# Designing a nanobody against a bacterial MbtH-like protein

The target is a bacterial MbtH-like domain-containing protein: MAWDDPDQRLLVVINDEEQYSIWPAYKPIPAGWRAEGMEGNKADCLAHIERVWTDMRPLSLRKTLDAVQ

The starting nanobody, numbered sequentially rather than by an antibody scheme: QVQLQESGGGLVQPGGSLRLSCAASGLIDYILVSSWYRQAPGKERELVATTDSSAKRTQYADSVKGRFTISRDNAKNTVSLQMNSLKPEDTAVYYCNLYVLGDYIATHYWGQGTQVTVSS

Modelled complex:
Amino acid sequence: MAWDDPDQRLLVVINDEEQYSIWPAYKPIPAGWRAEGMEGNKADCLAHIERVWTDMRPLSLRKTLDAVQ
Amino acid sequence: QVQLQESGGGLVQPGGSLRLSCAASGLIDYILVSSWYRQAPGKERELVATTDSSAKRTQYADSVKGRFTISRDNAKNTVSLQMNSLKPEDTAVYYCNLYVLGDYIATHYWGQGTQVTVSS
């Protein structure tokens, strides 16, 4: 099963709300998502997401809250 | 497919405390983000608290900072919200939101909501 292969090559992907996920490197990225730039095995992609995703609030909410300040 | 069940709501006097719990079941590989939202009658749903997969990064609405604490128990796939020093303004339906990786592309799941009423 490709999902549970610890060495399967994945991409880190991000949507327009700056929320992160992962996707198989060999498949076309679904609409609404784009390559973030990181790729590797599952453990490395998840570790990357933990390092770089520092504000989990959806981007649209962040913009609303920042505009009030 | 993931199902969420909130619990712990109820009626409490001002200054009291409640602990909300959200238990997740189904196909869950990894919970990337855990959040609580609330919606009072006639108001828009607002984010109350959110935290990352390791609970290292946490954000709170200004109105609840210092009074509410989000936590997660990864072994039980459970997210909690400890609510202290409750005020009538905290009265709302509280919703758990989990951003879950069950296969590829994580998905948001929502609970049905639990009522919190703060009244003298």
């Amino acid at each position: 099963m490709a999902w549970d292969d610890p060495d399967q090559r994945l991409l880190v992907v991000i949507n327009d709300e700056e929320q992160y996920s992962i996707w198989p490197a060999y498949k076309p990225i679904p609409a609404g998502w784009r390559a973030e730039g990181m790729e590797g095995n599952k453990a490395d992609c998840l570790a990357h997401i933990e390092r770089v995703w520092t504000d989990m609030r959806p981007l649209s909410l962040r913009k609303t809250l920042d505009a009030v300040q | 497919q993931v199902q969420l069940q909130e619990s712990g709501g109820g009626l409490v006097q001002p200054g009291g405390s409640l602990r909300l719990s959200c238990a997740a079941s189904g196909l869950i590989d990894y919970i990337l983000v855990s959040s609580w939202y609330r919606q009072a009658p006639g108001k828009e749903r607002e984010l109350v608290a959110t935290t990352d997969s390791s609970a290292k990064r946490t954000q709170y609405a200004d109105s609840v900072k210092g009074r509410f604490t989000i936590s997660r128990d990864n072994a039980k796939n459970t997210v909690s919200l400890q609510m202290n020093s409750l005020k009538p303004e905290d009265t709302a339906v509280y919703y758990c939101n989990l951003y879950v990786l069950g296969d590829y592309i994580a998905t948001h799941y929502w609970g049905q909501g639990t009522q919190v009423t703060v009244s003298s």

All structures and binding outcomes here are computed, not measured.

## Trial 1: Gln59→Arg, Tyr99→Lys, Tyr104→Leu

The binder's Gln59 grazes target residues 55–57. Its Tyr99 lies against the target's Gln19, Tyr20 and Trp53, hydrogen-bonding to the Tyr20 backbone. Its Tyr104 contacts the target's Trp3, Leu10, Trp23 and Pro24 and hydrogen-bonds to Gln8.

The triple variant is predicted to be a far weaker hit than the starting design. No reliable pose emerges, so the loss cannot be traced to particular contacts.

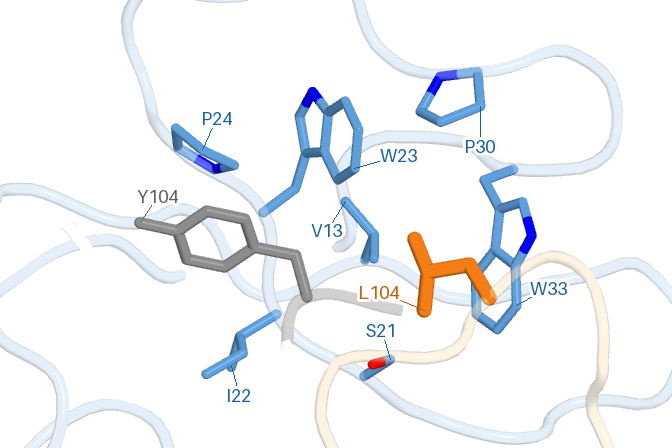
Tyr104→Leu, overlaid on the earlier pose near target Ile22, Trp23 and Pro24, with the old side chain gray, the new one orange and the target blue. These views use one predicted model apiece and draw its polar contacts as dashes; a bond that most other predictions lack is treated as absent in the text.

## Trial 2: Tyr104→Glu

Here only Tyr104 changes, exchanging the CDR3 ring beside the target's Trp3 and Trp23 for an acid.

This makes for a better predicted binder, and it becomes the running best. Glu104 merely brushes those tryptophans, and binder Ile105 loses backbone hydrogen bonds to target Ser21 and Ile22. However, the binder's Gly102 backbone now bonds to target Trp3, while its Leu27 and Asp103 reach target Met1. Removing the ring may let the target's N-terminus settle against the binder.

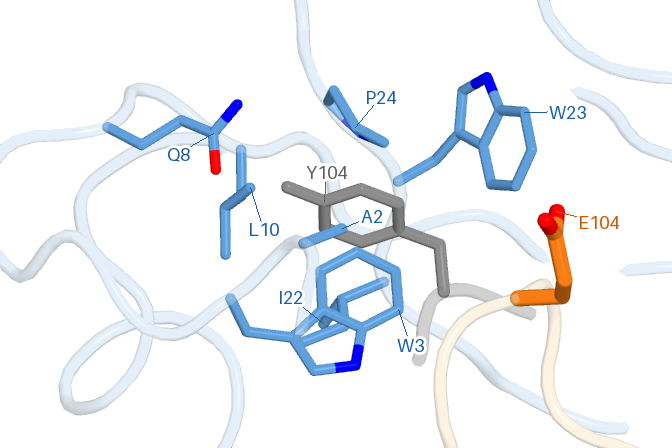
Tyr104→Glu beside target Trp3, Gln8 and Trp23.

## Trial 3: Arg57→Lys

The binder's Arg57, in CDR2, hydrogen-bonds to the backbone of target Glu50 and Arg51 and rests on Thr54 and Met56.

With lysine in place, predicted binding is about the same, and arginine stays. Lys57 bonds to the backbone of target Glu50 and Trp53, suggesting that either long cation can serve the carbonyls at this helix end.

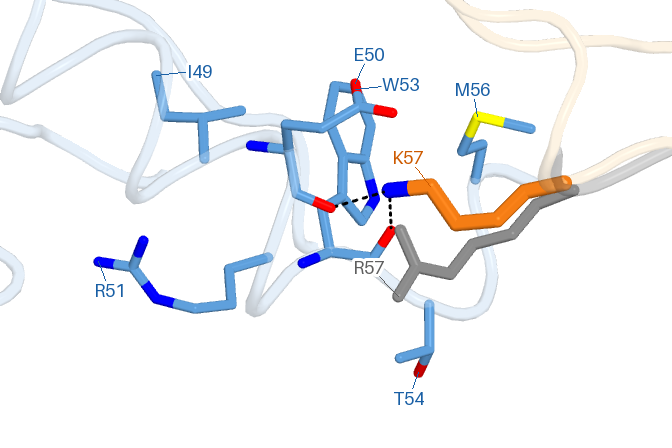
Arg57→Lys near target Glu50, Arg51 and Trp53.

## Trial 4: Tyr99→His

This substitution shrinks the CDR3 ring that spans the target's Gln19, Tyr20 and Trp53.

The variant is modelled as a far weaker hit than the running best. His99 keeps only Trp53 and loses the bond to the Tyr20 backbone. The smaller ring probably leaves this site underfilled.

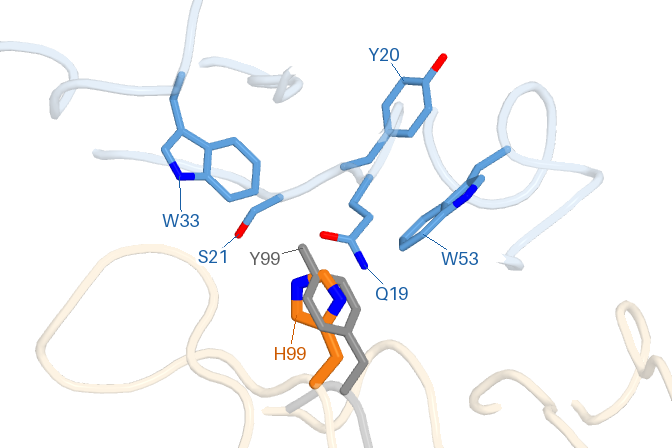
Tyr99→His among target Gln19, Tyr20 and Trp53.

## Trial 5: Asp29→Ile, Asp52→Trp, Gln59→Lys, Ala106→Gln

Binder Asp29 touches target Met1 and Trp3 and forms a salt bridge with Lys42. Binder Asp52 sits on target Met56, near the like-charged Glu50. Binder Gln59 meets target Arg57, and the binder's Ala106 backbone bonds to target Ser21.

Together these make for a much worse predicted binder. Trp52 gains contacts, but the salt bridge and the Ser21 bond disappear, and Lys59 finds no steady partner. The polar losses may outweigh the added packing.

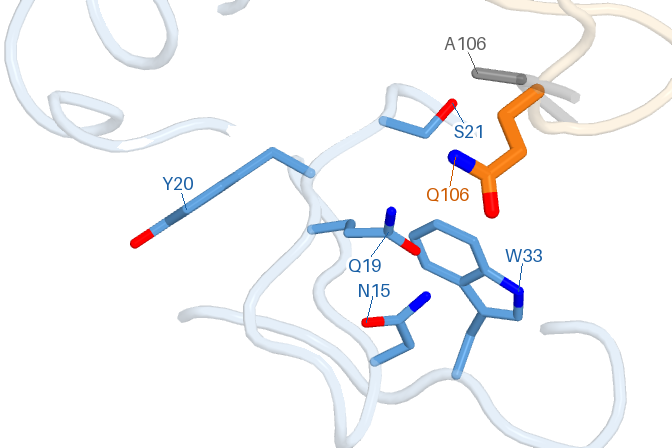
Ala106→Gln near target Ser21 and Trp33.

## Trial 6: Ile28→Leu, Asp52→Glu, Arg57→Asn

Binder Ile28 grazes target Met1, while binder Asp52 and Arg57 flank target Met56, the arginine bonding to the helix backbone.

With all three replaced, predicted binding is weaker than for the running best. Leu28 makes no lasting contact, Glu52 preserves the repulsion with target Glu50, and Asn57 loses the backbone bonds, plausibly because it is too short.

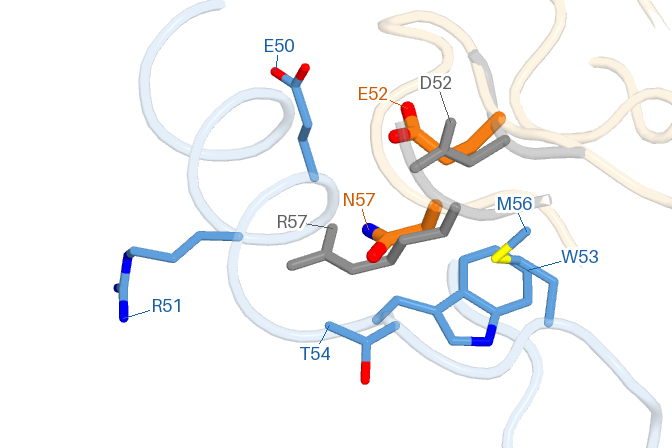
Arg57→Asn and Asp52→Glu near target Glu50, Arg51 and Met56.

## Trial 7: Leu32→Pro, Thr51→Ser, Ser53→Arg, Tyr99→His

Binder Leu32 lightly touches target Tyr20, Leu46, Ile49 and Trp53, sharing the two aromatic residues with binder Tyr99. Binder Thr51 and Ser53 skim target Met56 and Glu50, respectively.

This variant is a weaker predicted hit. Pro32 meets target Trp53, Arg53 meets target Glu50, and His99 keeps the Tyr20 backbone bond. Yet binder Leu101 loses target Trp3 and Ile22, so the hydrophobic fit may suffer overall.

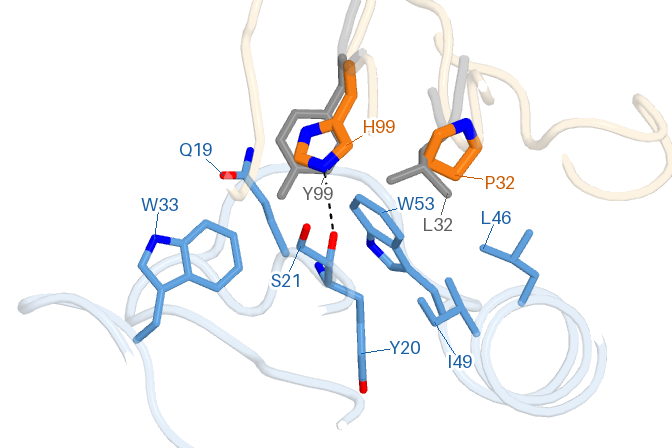
Tyr99→His and Leu32→Pro around target Tyr20, Ile49 and Trp53.

## Trial 8: Thr51→Gly

The binder's Thr51 makes only glancing contact with target Met56.

Glycine makes for an essentially unchanged binder in the prediction, and threonine stays. The contact remains marginal, and binder Gln59 gains a bond to the Met56 backbone. The threonine side chain apparently contributes little.

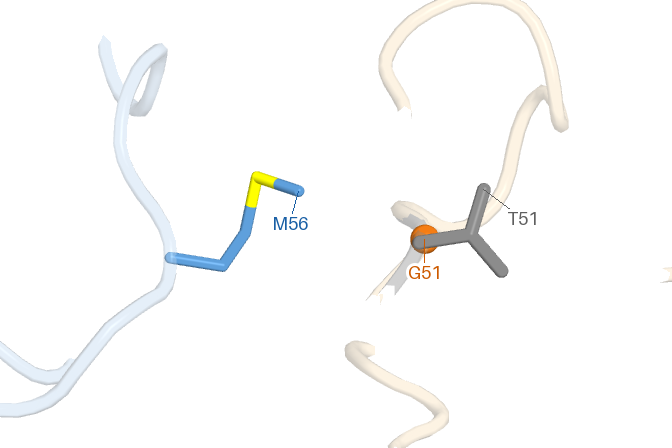
Thr51→Gly beside target Met56.

## Trial 9: Asp52→Asn, Ser54→Thr, Glu104→Asp

Binder Asp52 holds a negative charge near target Glu50, to which binder Ser54 hydrogen-bonds. Binder Glu104 only brushes target Trp3 and Trp23.

With these substitutions, predicted binding is stronger, giving a new running best. Asn52 keeps the target Met56 contact without the repulsion, the binder's Thr54 adds packing to its Glu50 bond, and Asp104 remains peripheral. A better match to Glu50 is the likely reason, although no substitution is tested alone.

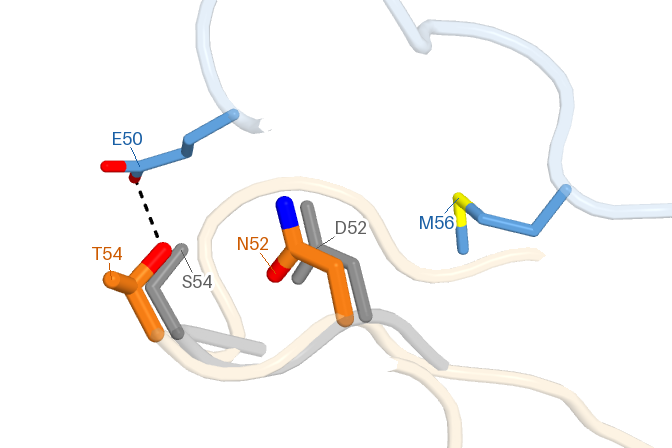
Asp52→Asn and Ser54→Thr near target Glu50 and Met56.

## Trial 10: Tyr99→His

In the updated binder, Tyr99 still spans target Gln19, Tyr20 and Trp53.

The histidine variant is predicted to be a weaker hit. It retains Gln19, Trp53 and the backbone bond but no longer packs against Tyr20, again suggesting an underfilled site.

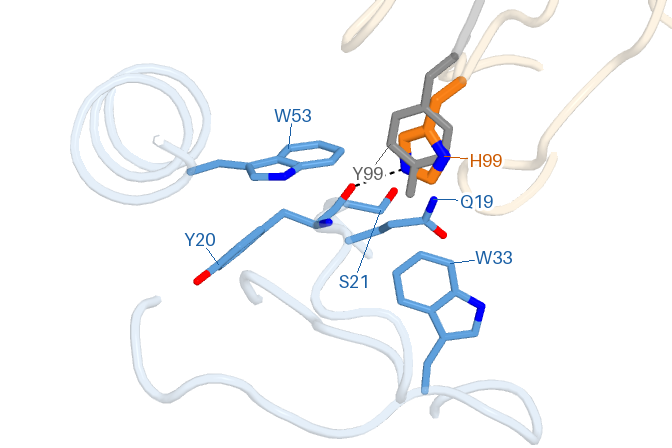
Tyr99→His beside target Gln19, Tyr20 and Trp53.

## Trial 11: Val33→Arg, Thr54→Tyr, Gln59→His, Asp104→Ser

Binder Val33 rests on target Trp53 and Met56. Binder Thr54 and Gln59 hydrogen-bond to target Glu50 and Asp55, respectively, while binder Asp104 skims the target's Trp3 and Trp23.

The combination makes for a far worse predicted binder. Both hydrogen bonds vanish, Ser104 stays marginal, and Arg33 brings a charge onto a hydrophobic patch. The lost bonds and that charge could each contribute.

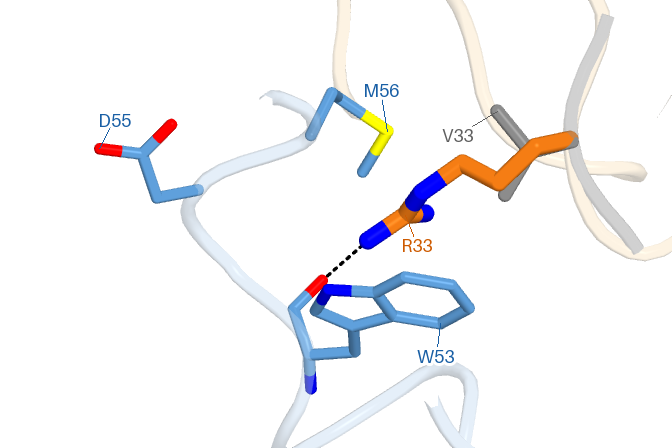
Val33→Arg near target Trp53, Asp55 and Met56.

## Trial 12: Leu27→Glu, Lys56→His, Tyr99→Ala, Asp103→Ser

Binder Leu27 contacts target Met1, and binder Tyr99 covers target Gln19, Tyr20 and Trp53. Binder Lys56 grazes target Glu50, and binder Asp103 grazes the target's N-terminus.

With these four in place, computed binding is far weaker. Glu27 and Ala99 have no steady contacts, while the other two remain marginal. Losing the tyrosine ring is a likely cause, given the histidine results.

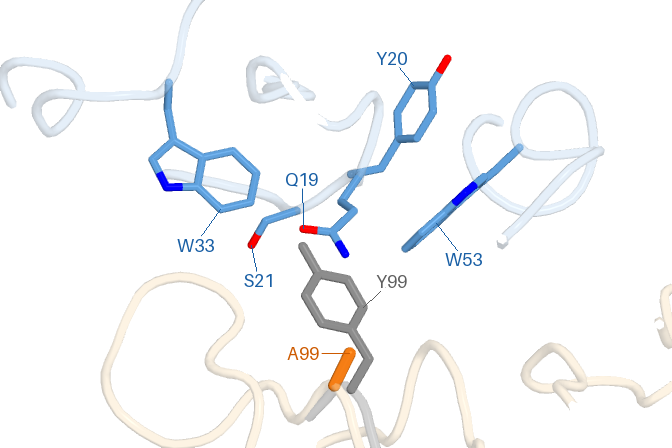
Tyr99→Ala among target Gln19, Tyr20 and Trp53.

## Trial 13: Gly102→Tyr

The binder's Gly102 hydrogen-bonds through its backbone to target Trp3.

The variant is a comparable predicted hit, so glycine stays. Tyr102 gains target Met1, but the backbone bond goes, as does binder Asp29's contact with Trp3. Gains and losses seem to cancel.

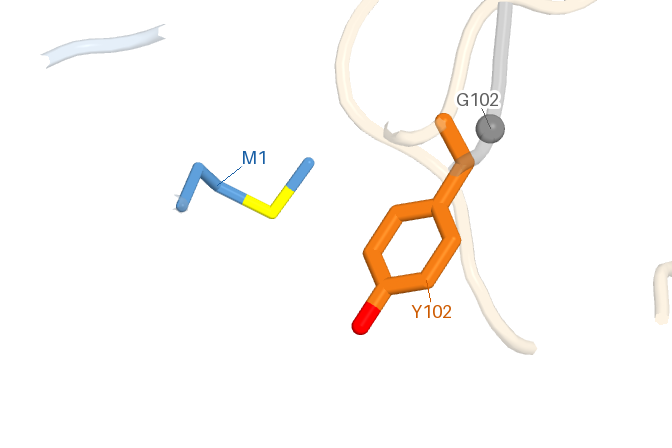
Gly102→Tyr beside target Met1.

## Trial 14: Tyr30→Ser

The binder's Tyr30, in CDR1, leans on target Leu46.

Serine leaves the binder essentially unchanged in the prediction and is not kept. It hardly reaches Leu46, suggesting that this ring contact is dispensable.

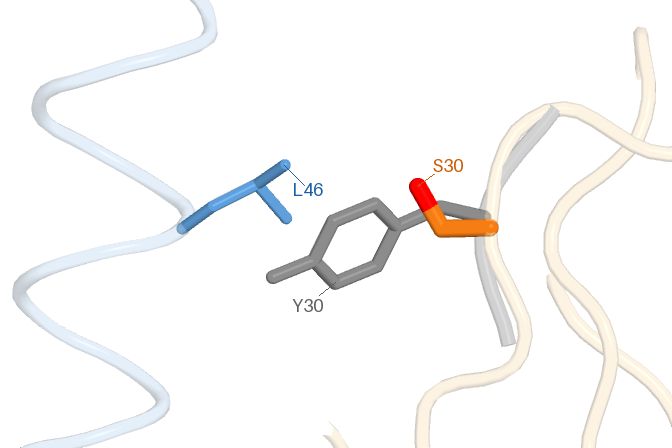
Tyr30→Ser beside target Leu46.

## Trial 15: Leu32→Phe, Tyr99→His, Thr107→Arg, His108→Asn

Binder Leu32 loosely touches target Tyr20, Leu46, Ile49 and Trp53, and binder Tyr99 spans target Gln19, Tyr20 and Trp53. Binder Thr107 has no steady partner, while binder His108 hydrogen-bonds to target Gln19.

With all four replaced, predicted binding is stronger, and this becomes the running best. Phe32 fits against target Ser21, Leu46, Ile49 and Trp53. His99 keeps the Tyr20 backbone bond, Asn108 keeps the Gln19 bond, and Arg107 makes no steady contact. Since histidine alone is unfavorable, phenylalanine may compensate by filling the hydrophobic site, though its contribution is not isolated.

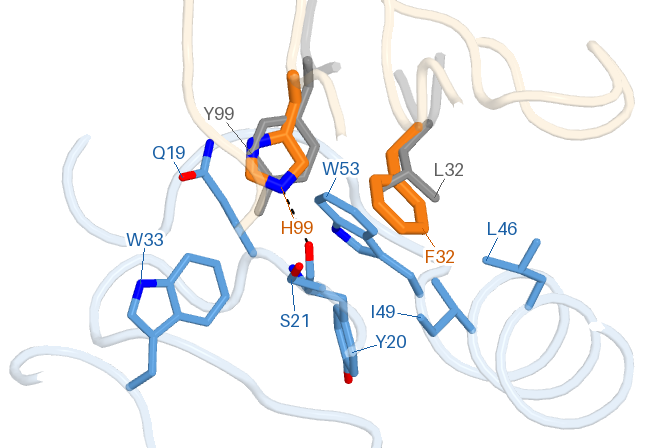
Tyr99→His and Leu32→Phe around target Tyr20, Leu46, Ile49 and Trp53.

## Trial 16: Asp29→Ser, Tyr30→Gly, Phe32→His, Val33→Ile

These CDR1 residues supply the salt bridge to target Lys42 (Asp29) and cover the target's Leu46, Ile49, Trp53 and Met56 (Tyr30, Phe32 and Val33).

The variant is predicted to be a far weaker hit and is discarded. The complex cannot be modelled reliably, so contacts offer no explanation.

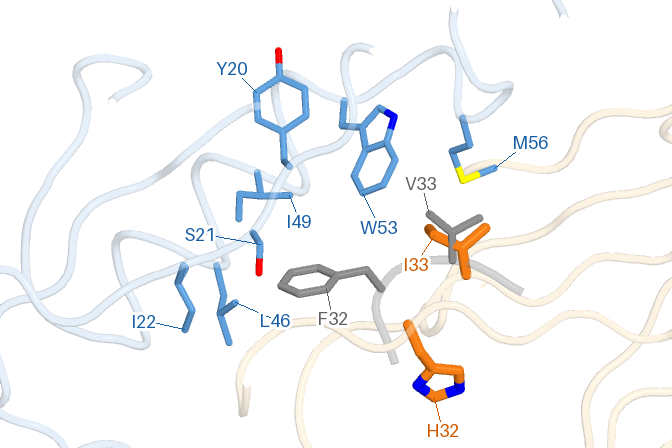
Phe32→His and Val33→Ile near target Leu46, Ile49, Trp53 and Met56.

## The final design

The overall best comes from trial 15: QVQLQESGGGLVQPGGSLRLSCAASGLIDYIFVSSWYRQAPGKERELVATTNSTAKRTQYADSVKGRFTISRDNAKNTVSLQMNSLKPEDTAVYYCNLHVLGDDIARNYWGQGTQVTVSS

It carries Leu32→Phe, Asp52→Asn, Ser54→Thr, Tyr99→His, Tyr104→Asp, Thr107→Arg and His108→Asn. It is predicted to bind far better than the start, with a confidently modelled interface.

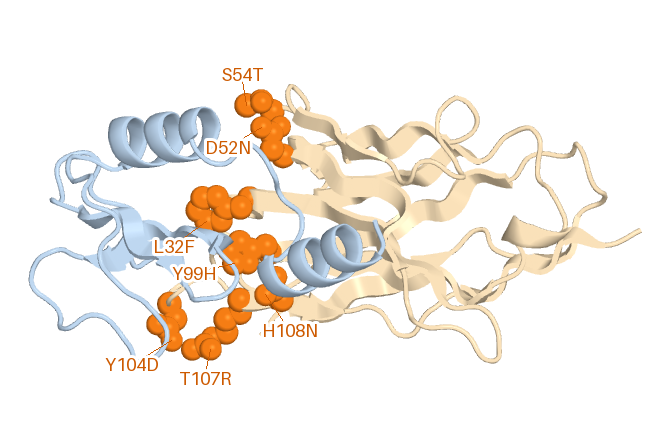
The final complex, with the target pale blue, the binder pale orange and the changed side chains as orange spheres.

## What this target wants

The predictions favor hydrophobic cover for the target's Leu46, Ile49, Trp53 and Met56, supplied by binder Phe32 and Val33. Binder position 99 favors a ring that bonds to the target's Tyr20 backbone: tyrosine, or histidine in the combination containing Phe32. Binder Leu101 and Ile105 cover the target's Trp3, Ile22, Trp23 and Trp33, while position 104 does better with an acid than with tyrosine.

Around target Glu50, the predictions favor a small neutral residue at binder position 52, a small hydroxyl side chain at 54 and a long cation at 57. The best design also pairs binder Asp29 with target Lys42, Gln59 with target Asp55, and Asn108 with target Gln19. Binder positions 30, 51 and 102 tolerate the single substitutions tried.

The predictions argue against shrinking position 99 on its own. Less certainly, because the evidence comes from combined substitutions, they disfavor an acid beside target Glu50, a charge on the hydrophobic patch, and giving up salt bridges or hydrogen bonds for bulk.